Engineer: Which surface of the target, the sulfur carrier protein ThiS from *Mucispirillum*, does this antibody cover? Here are the sequences I have, each chain numbered sequentially.

Target: MNVKINGENHTFNDNITLENIIKELNITINSIVAEVNGQVITKEKFSNTVIKDNDVIELIKFVGGG

Starting antibody, heavy and light variable domains: VH: QVQLQESGPGLVKPSETLSLTCTVSGGPINTIHYEWGWIRQPPGKGLEWIGSILYGVPAYYNPSLKSRVTISVDTSKNQFSLKMNSMTAADTAVYYCARKSPVPVDLSGDHYRVYIDYWGQGTLVTVSS VL: QSALTQPPSVSGAPGQRVAISCTGSSANIESIEYIHWYQQLPRTAPKLLIYGGSNRRSGVPDRFSGSQSGTSASLVITGLQPEDEADYFCQSYDSSVKANVFGTGTKVTVL

A model of the two together, with the target as the first chain:
Amino acid sequence: MNVKINGENHTFNDNITLENIIKELNITINSIVAEVNGQVITKEKFSNTVIKDNDVIELIKFVGGG
Amino acid sequence: QVQLQESGPGLVKPSETLSLTCTVSGGPINTIHYEWGWIRQPPGKGLEWIGSILYGVPAYYNPSLKSRVTISVDTSKNQFSLKMNSMTAADTAVYYCARKSPVPVDLSGDHYRVYIDYWGQGTLVTVSS
Amino acid sequence: QSALTQPPSVSGAPGQRVAISCTGSSANIESIEYIHWYQQLPRTAPKLLIYGGSNRRSGVPDRFSGSQSGTSASLVITGLQPEDEADYFCQSYDSSVKANVFGTGTKVTVL
């Protein structure tokens, strides 16, 4: 399936979770903030968020109050 | 165009809690693209950052105020708020809400490049017995 | 706990050049990166002039310019106008204390 992450196209297996996408991208989870199709996904929901074909994902590393 | 409007009491008694609300119009607050902040200015003095919140992340605060400040978001009203406990005369100030923009949509962690692009008009809070 | 120092005041005649410094302390020299500048006209909210050290916000006259080298920054006003009489604040993020910080503020007086 095809997804857009931070404006770039990626391909993944069907039924992949947001958590697994973050891991496949070699990104440290602790400081990541995410939106899927304009909806903010909190960190505790990453493992339960199944990504669909043509989803738009935005990931930001947040370093403010830590 | 985004607009920010502070609302809340102009007078607070010593030791009581200040509650202020910022109503955001022209754009949603439940986004990772902007931080929402509170700044104050005692009459005739400089600007002091109180704290900021990125939706979906715990707020972060000025260390000198952290023990008595809480910032929260109400997405149903497109508002964010400030609570400040144990008010004293030294807390008399104009309180501004603000939008911090842009937040880069990338993994650099360059949030410190975020500047304030919209300010509310400010609301004077006087702490008096 | 201001991490950014500005002169308390500067003055100039109409048409002259004034400069406002914004300097990080030695305690935060490696943790301050981007300096932004705000103008506050009397009895109004601040407004953004310069972001990212040198970028003018849309609608800001080109007589306002910013520069930054390390933790030291400067706001320059050339061709000083009476309407430029205001307070000016620099602002940055201090990563060592994880806090946004404002400069001490500078009053510009037009003579």
């Amino acid at each position: 399936m095809n997804v857009k992450i931070n404006g770039e196209n990626h391909t993944f297996n069907d039924n992949i979770t947001l958590e697994n996408i973050i891991k496949e991208l070699n990104i440290t989870i602790n400081s990541i903030v995410a939106e899927v199709n304009g909806q903010v996904i909190t960190k505790e929901k990453f493992s339960n968020t199944v990504i669909k074909d043509n989803d738009v994902i935005e990931l930001i590393k947040f370093v403010g109050g830590g | 165009q985004v607009q920010l409007q502070e609302s809340g009491p102009g007078l607070v008694k010593p030791s009581e809690t200040l509650s202020l609300t910022c109503t955001v119009s022209g754009g949603p607050i439940n986004t990772i693209h902007y931080e929402w902040g509170w700044i104050r200015q005692p009459p005739g003095k400089g600007l002091e950052w109180i704290g900021s919140i990125l939706y979906g992340v715990p707020a972060y605060y000025n260390p000198s105020l952290k023990s008595r400040v809480t910032i929260s978001v109400d997405t149903s009203k497109n508002q964010f708020s400030l609570k400040m406990n144990s008010m004293t005369a030294a807390d008399t100030a104009v309180y501004y809400c603000a939008r911090k923009s842009p937040v880069p949509v990338d993994l650099s962690g360059d949030h410190y490049r975020v500047y304030i692009d919209y300010w509310g008009q400010g609301t004077l809070v006087t702490v008096s017995s | 706990q201001s991490a950014l120092t500005q002169p308390p005041s500067v003055s100039g005649a109409p048409g002259q050049r004034v400069a406002i410094s914004c300097t990080g302390s030695s305690a935060n020299i490696e943790s301050i990166e981007y300096i932004h500048w705000y103008q506050q006209l009397p009895r109004t909210a601040p407004k953004l002039l310069i972001y990212g050290g040198s970028n003018r916000r849309s609608g800001v006259p080109d007589r306002f310019s910013g520069s930054q080298s390390g933790t030291s920054a400067s706001l320059v006003i050339t061709g000083l106008q009476p309407e430029d009489e205001a307070d000016y604040f620099c602002q940055s993020y201090d990563s060592s204390v994880k806090a946004n910080v404002f400069g001490t503020g500078t009053k510009v007086t037009v003579l």

Analyst: It covers two strands, I32 to E35 and E58 to K61, and the glycine-rich tail from F62 to G66. The strands offer greasy side chains beside two acids, E35 and E58; the tail offers mostly backbone. Heavy I32 sits among V33, A34, E35, V40, E58 and I60, while heavy T31 and H33 hydrogen-bond to E35 and E58. Heavy L107 packs against I27 and L59. These structures and verdicts all come from computer modelling of the interface, with nothing tested in a lab. The starting antibody is the first reference, and a mutant replaces it only if predicted to bind better.

Engineer: Take Y to L at heavy position 60. Is the mutant a stronger binder?

Analyst: No, it's predicted to be a weaker one. In the reference, heavy Y60 packs against F62, G64 and G65 of the target. The model can't place L60 with confidence. Leucine is smaller and lacks the aromatic ring, which may leave the tail less well covered.

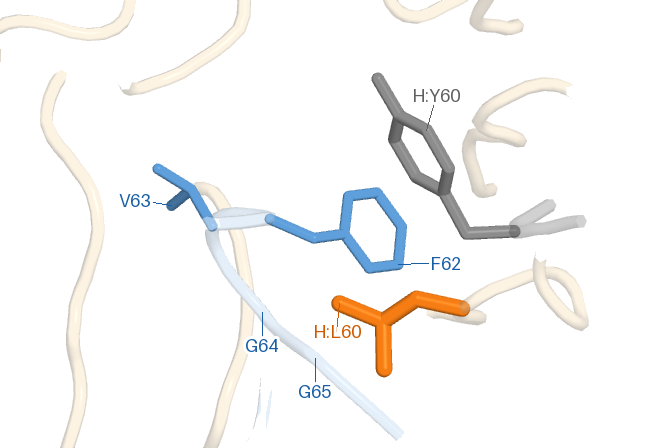
Heavy Y60 (gray) replaced by L60 (orange), with target residues F62, V63, G64 and G65 in blue. Dashes in these pictures mark polar contacts in a single prediction; the description keeps to bonds found in a majority of the models.

Engineer: Next, two substitutions together: L to T at heavy 54 and Y to S at light 93. Would this mutant outcompete the reference for the target?

Analyst: No, plausibly it would lose, by prediction. Heavy L54 packs against target V33 and F62, and light Y93 hydrogen-bonds to the backbone of G64. Neither replacement has a dependable position. Both are smaller, so lost contact area is a likely factor, but the pair can't be separated.

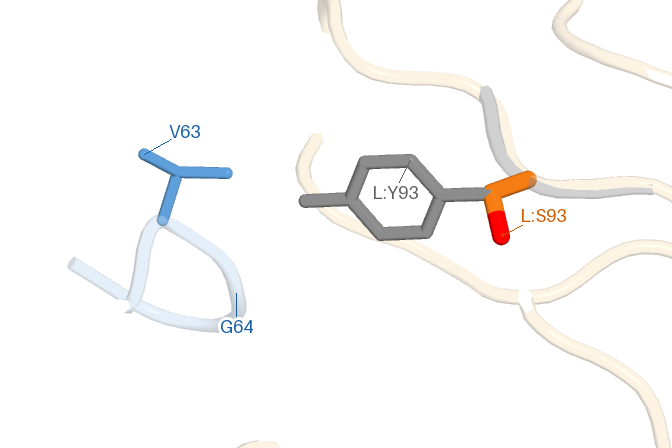
Light Y93 and its replacement S93, laid onto the earlier design's pose, near target V63 and G64.

Engineer: True or false: with S to G at heavy 108, the antibody no longer binds the target as well as the reference.

Analyst: True; it is predicted to bind less well. Heavy S108 only grazes target K61, and G108 has no reliable placement. So little contact is at stake that the contacts don't explain the drop. Glycine's extra flexibility in the loop is one possible reason.

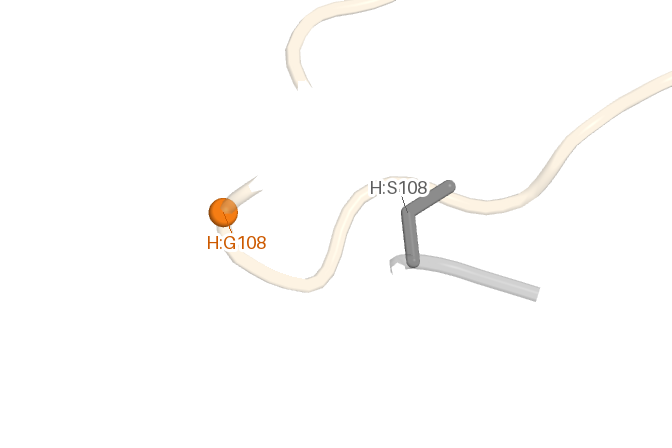
Heavy S108 and its replacement G108, laid onto the earlier design's pose, with no target residue close enough to be drawn.

Engineer: Now E to K at heavy 35 with Y to F at light 93. Can the pair be regarded as beneficial for engagement of the target?

Analyst: Yes, it is predicted to be beneficial, and this mutant becomes the reference. Heavy E35 merely brushed target F62; K35 hydrogen-bonds to the backbone of G65. Light F93 gives up the hydrogen bond to G64 but packs against G65 and G66. Heavy W49, S52 and K100 also pick up contacts with G66, while heavy Y60 loses F62. A long, charged lysine probably suits the exposed tail backbone, though neither substitution can take the credit alone.

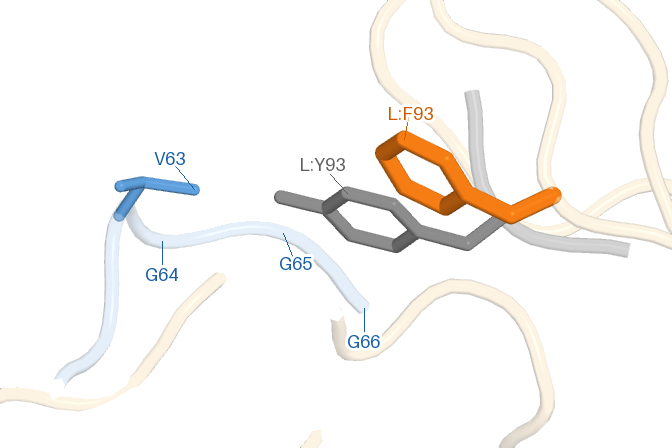
Light Y93 replaced by F93, with target V63, G64, G65 and G66.

Engineer: Then K to S at heavy 100 plus P to Y at heavy 104. Describe the binding consequence.

Analyst: Decline, as predicted. Heavy K100 packs on target G66 and hydrogen-bonds to its backbone; P104 just grazes I60. Neither S100 nor Y104 is confidently placed. Serine is too short to replace lysine's reach, which may matter, but the two changes came together.

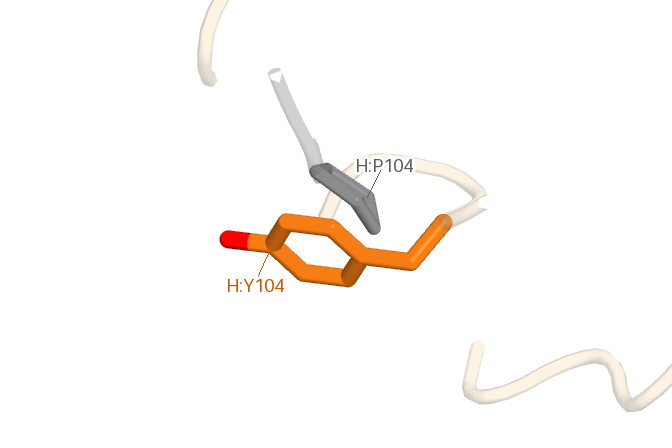
Heavy P104 and its replacement Y104, laid onto the earlier design's pose, with no target residue close enough to be drawn.

Engineer: Does Y to S at heavy 112 represent an improvement in binding to the target?

Analyst: Yes, a predicted improvement, and S112 joins the reference. Neither Y112 nor S112 holds a steady contact with the target. Elsewhere, heavy K35 now packs against G66, while W49 loses G66 and L54 loses V33. That mixed exchange doesn't explain the gain.

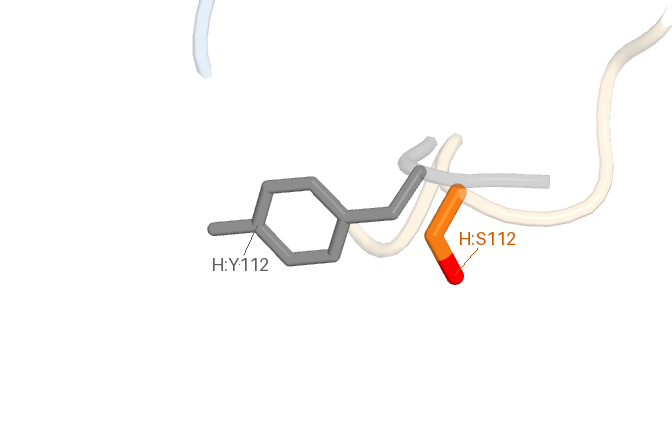
Heavy Y112 replaced by S112, with no target residue close enough to be drawn.

Engineer: What about G to F at heavy 109? Is that mutant a stronger binder?

Analyst: No, it's predicted to be far weaker. Heavy G109 lies lightly against target K61 and V63; F109 touches only I60 and K61, also lightly. Heavy D106 loses its backbone-to-backbone hydrogen bond with K61, V105 loses I60, and K35 loses its packing on G66. W49 regains G66. A bulky ring probably disturbs this close-fitting loop.

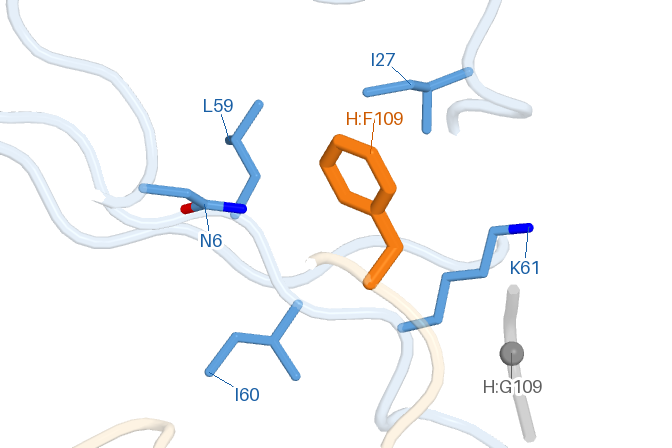
Heavy G109 and F109, the old binder laid onto the new pose, with target N6, I27, L59, I60 and K61.

Engineer: Try H to F at heavy 33 together with G to E at heavy 56. Would this one outcompete the reference?

Analyst: Plausibly not; it is predicted to lose by a wide margin. Heavy H33 hydrogen-bonds to both target acids, E35 and E58, and G56 sits lightly by V33. Neither new residue is placed with confidence. Phenylalanine's side chain can't form those hydrogen bonds, a likely part of the loss, but E56 may contribute too.

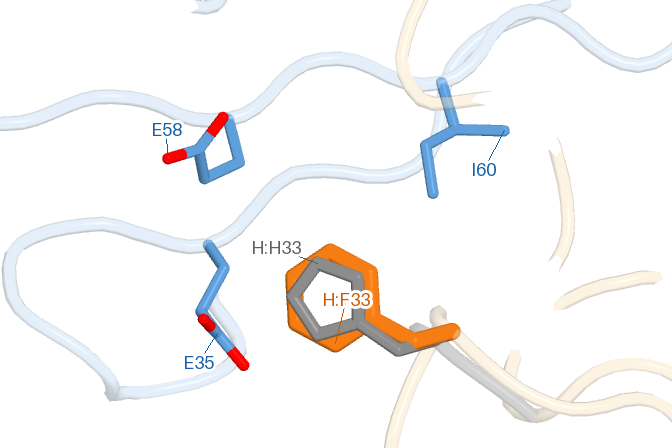
Heavy H33 replaced by F33, with target E35, E58 and I60.

Engineer: True or false: with G to M at heavy 109, the antibody no longer binds the target as well as the reference.

Analyst: True; the predicted loss is large. G109 has its light contact with target K61 and V63, whereas M109 has no trustworthy position. Methionine is flexible and not aromatic, so size itself looks like the likelier problem here.

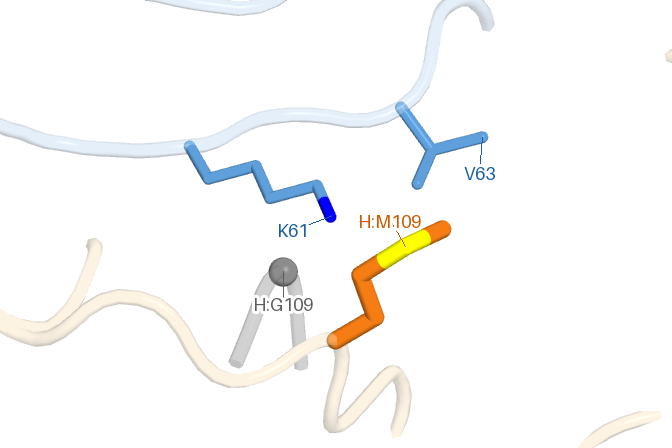
Heavy G109 replaced by M109, with target K61 and V63.

Engineer: Can V to A at heavy 57 be regarded as beneficial for engagement of the target?

Analyst: Yes, predicted beneficial, and A57 enters the reference. Heavy V57 packs against target V33 and F62; A57 keeps only F62. In return, heavy L54 packs on V33 and P58 on F62. The smaller side chain may make room for its neighbours.

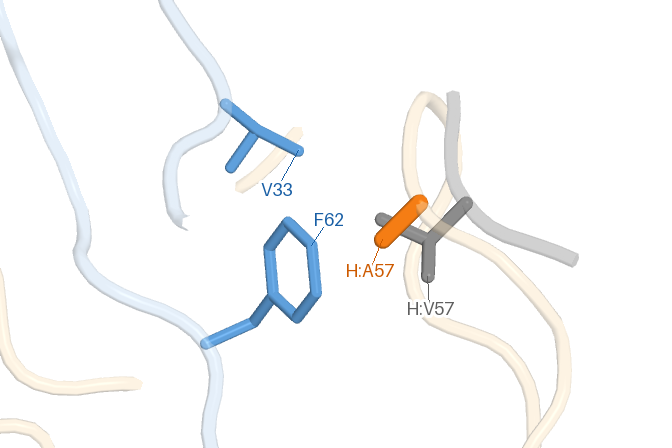
Heavy V57 replaced by A57, with target V33 and F62.

Engineer: Now A to N at heavy 57 with Y to T at heavy 60. The consequence?

Analyst: Decline, and a steep one by prediction. Heavy A57 packs on target F62, and Y60 on G64 and G65; neither N57 nor T60 settles confidently. Putting polar asparagine against a greasy ring and removing an aromatic one both seem unfavorable, but their shares are unknown.

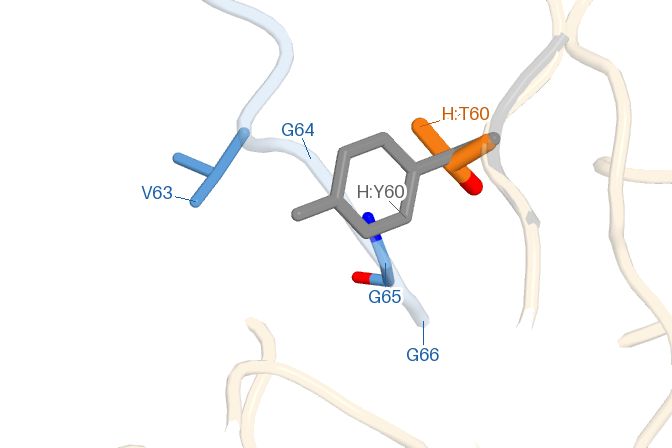
Heavy Y60 and its replacement T60, laid onto the earlier design's pose, with target V63, G64, G65 and G66.

Engineer: Does a double arginine mutant, P to R at heavy 104 and V to R at heavy 105, represent an improvement?

Analyst: No, a marked regression is predicted. R104 grazes target I60 just as P104 did. V105 packs against N6, E58 and I60; R105 keeps only E58, adding a salt bridge to it. Meanwhile heavy T31 and the backbone of I32 lose their hydrogen bonds to E35, and H33 loses its bond to E58. One new charge pair apparently doesn't repay those losses.

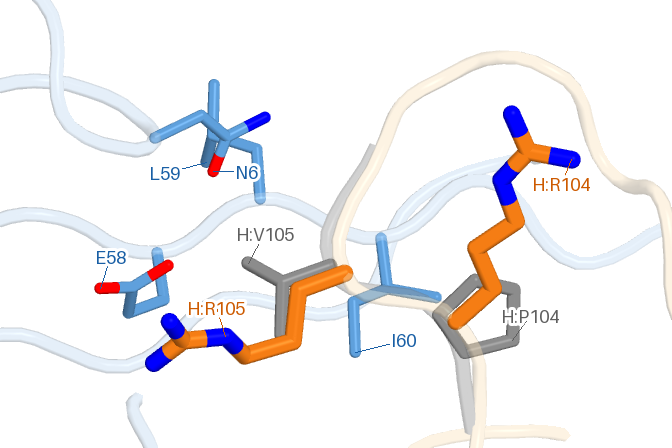
Heavy P104 and V105 replaced by R104 and R105, with target N6, E58, L59 and I60.

Engineer: Is the mutant with T to I at heavy 31 a stronger binder?

Analyst: No, a weaker one is predicted. Heavy T31 hydrogen-bonds to target E35; I31 only skims E35 and V40. Heavy K35 also loses its packing on G66, and V105 its packing on N6. Isoleucine's side chain can't hydrogen-bond to the acid, which probably costs binding.

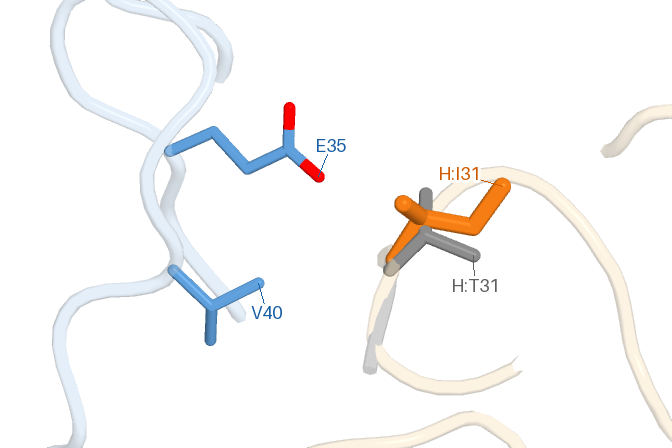
Heavy T31 replaced by I31, with target E35 and V40.

Engineer: And F back to Y at light 93. Would that outcompete the reference?

Analyst: Plausibly not; they look evenly matched in the predictions, so F93 stays. Both rings pack against target G65 and G66, and Y93 adds a hydrogen bond to the backbone of G64. That extra bond brings no visible gain, so the aromatic ring may be what counts.

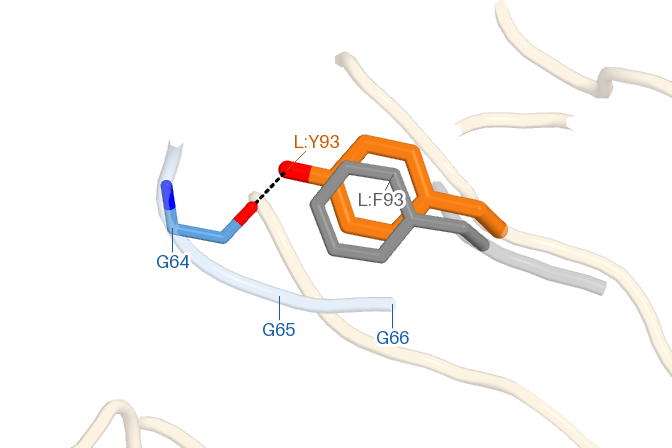
Light F93 replaced by Y93, with target G64, G65 and G66.

Engineer: True or false: with L to Y at heavy 54, the antibody no longer binds as well as the reference.

Analyst: True; it is predicted to bind far less well. Yet L54 packs only on target V33, while Y54 packs on V33 and F62. The contacts don't explain the loss; tyrosine's bulk may strain the surroundings.

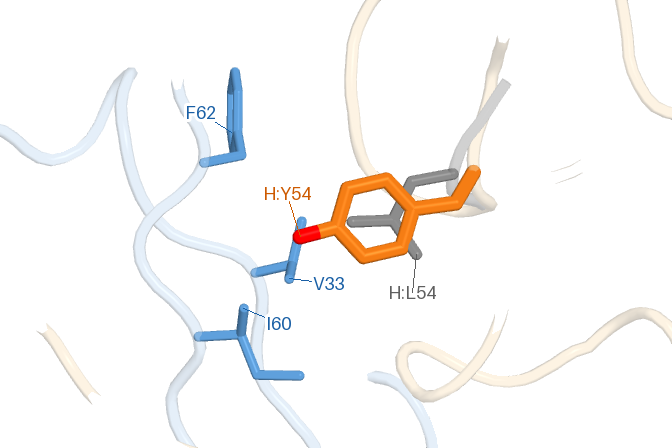
Heavy L54 replaced by Y54, with target V33, I60 and F62.

Engineer: Take L to I at heavy 54 with F to W at light 93. Can this pair be regarded as beneficial?

Analyst: Yes, it is predicted to be beneficial, and it becomes the reference. I54 touches target V33 and F62 only lightly, while W93 packs on G65 and G66 as F93 did. Heavy G109 and H111 gain backbone-to-backbone hydrogen bonds with G65, and K35 swaps packing on G66 for a hydrogen bond to its backbone. Heavy S52 and Y60 lose tail contacts. Tryptophan's larger ring may steady the tail, but the substitutions weren't separated.

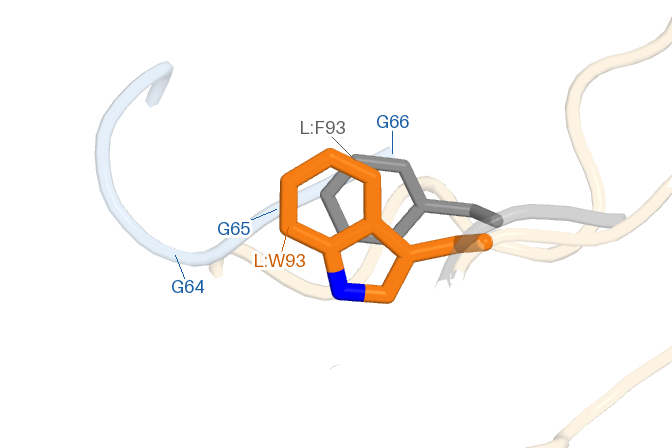
Light F93 replaced by W93, with target G64, G65 and G66.

Engineer: Which design is best overall, and how does it differ from the start?

Analyst: This last reference is, with a large predicted gain over the start. It carries I54, A57, K35 and S112 in the heavy chain and W93 in the light.

Final antibody: VH: QVQLQESGPGLVKPSETLSLTCTVSGGPINTIHYKWGWIRQPPGKGLEWIGSIIYGAPAYYNPSLKSRVTISVDTSKNQFSLKMNSMTAADTAVYYCARKSPVPVDLSGDHSRVYIDYWGQGTLVTVSS VL: QSALTQPPSVSGAPGQRVAISCTGSSANIESIEYIHWYQQLPRTAPKLLIYGGSNRRSGVPDRFSGSQSGTSASLVITGLQPEDEADYFCQSWDSSVKANVFGTGTKVTVL

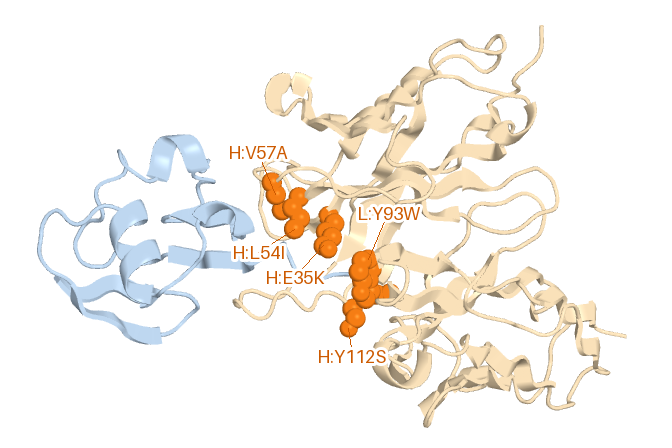
The whole final complex, target pale blue and binder pale orange, with the side chains that differ from the start as orange spheres.

Engineer: So what does this target want from a binder?

Analyst: The predictions favor hydrogen-bonding side chains facing the acids: T at heavy 31 and, less certainly, H at 33. They favor greasy residues at heavy 32, 105 and 107 against the strands, though only 105 was varied, and only alongside 104. Small alanine suits heavy 57 by F62. Heavy 54 seems to want a modest aliphatic residue, with tyrosine clearly disfavored.

For the glycine tail, they favor an aromatic at light 93, and probably lysine at heavy 35 and 100, though those lysines were never tested alone. Heavy Y60 is worth keeping, even though its tail contact fades in the final model. Heavy 109 should stay glycine, since both larger residues are predicted to cost a great deal. S at heavy 108 and 112 is also favored, for reasons the contacts don't show. Above all, avoid bulk in the tight loop, and avoid trading the hydrogen bonds to E35 and E58 for a single new charge pair.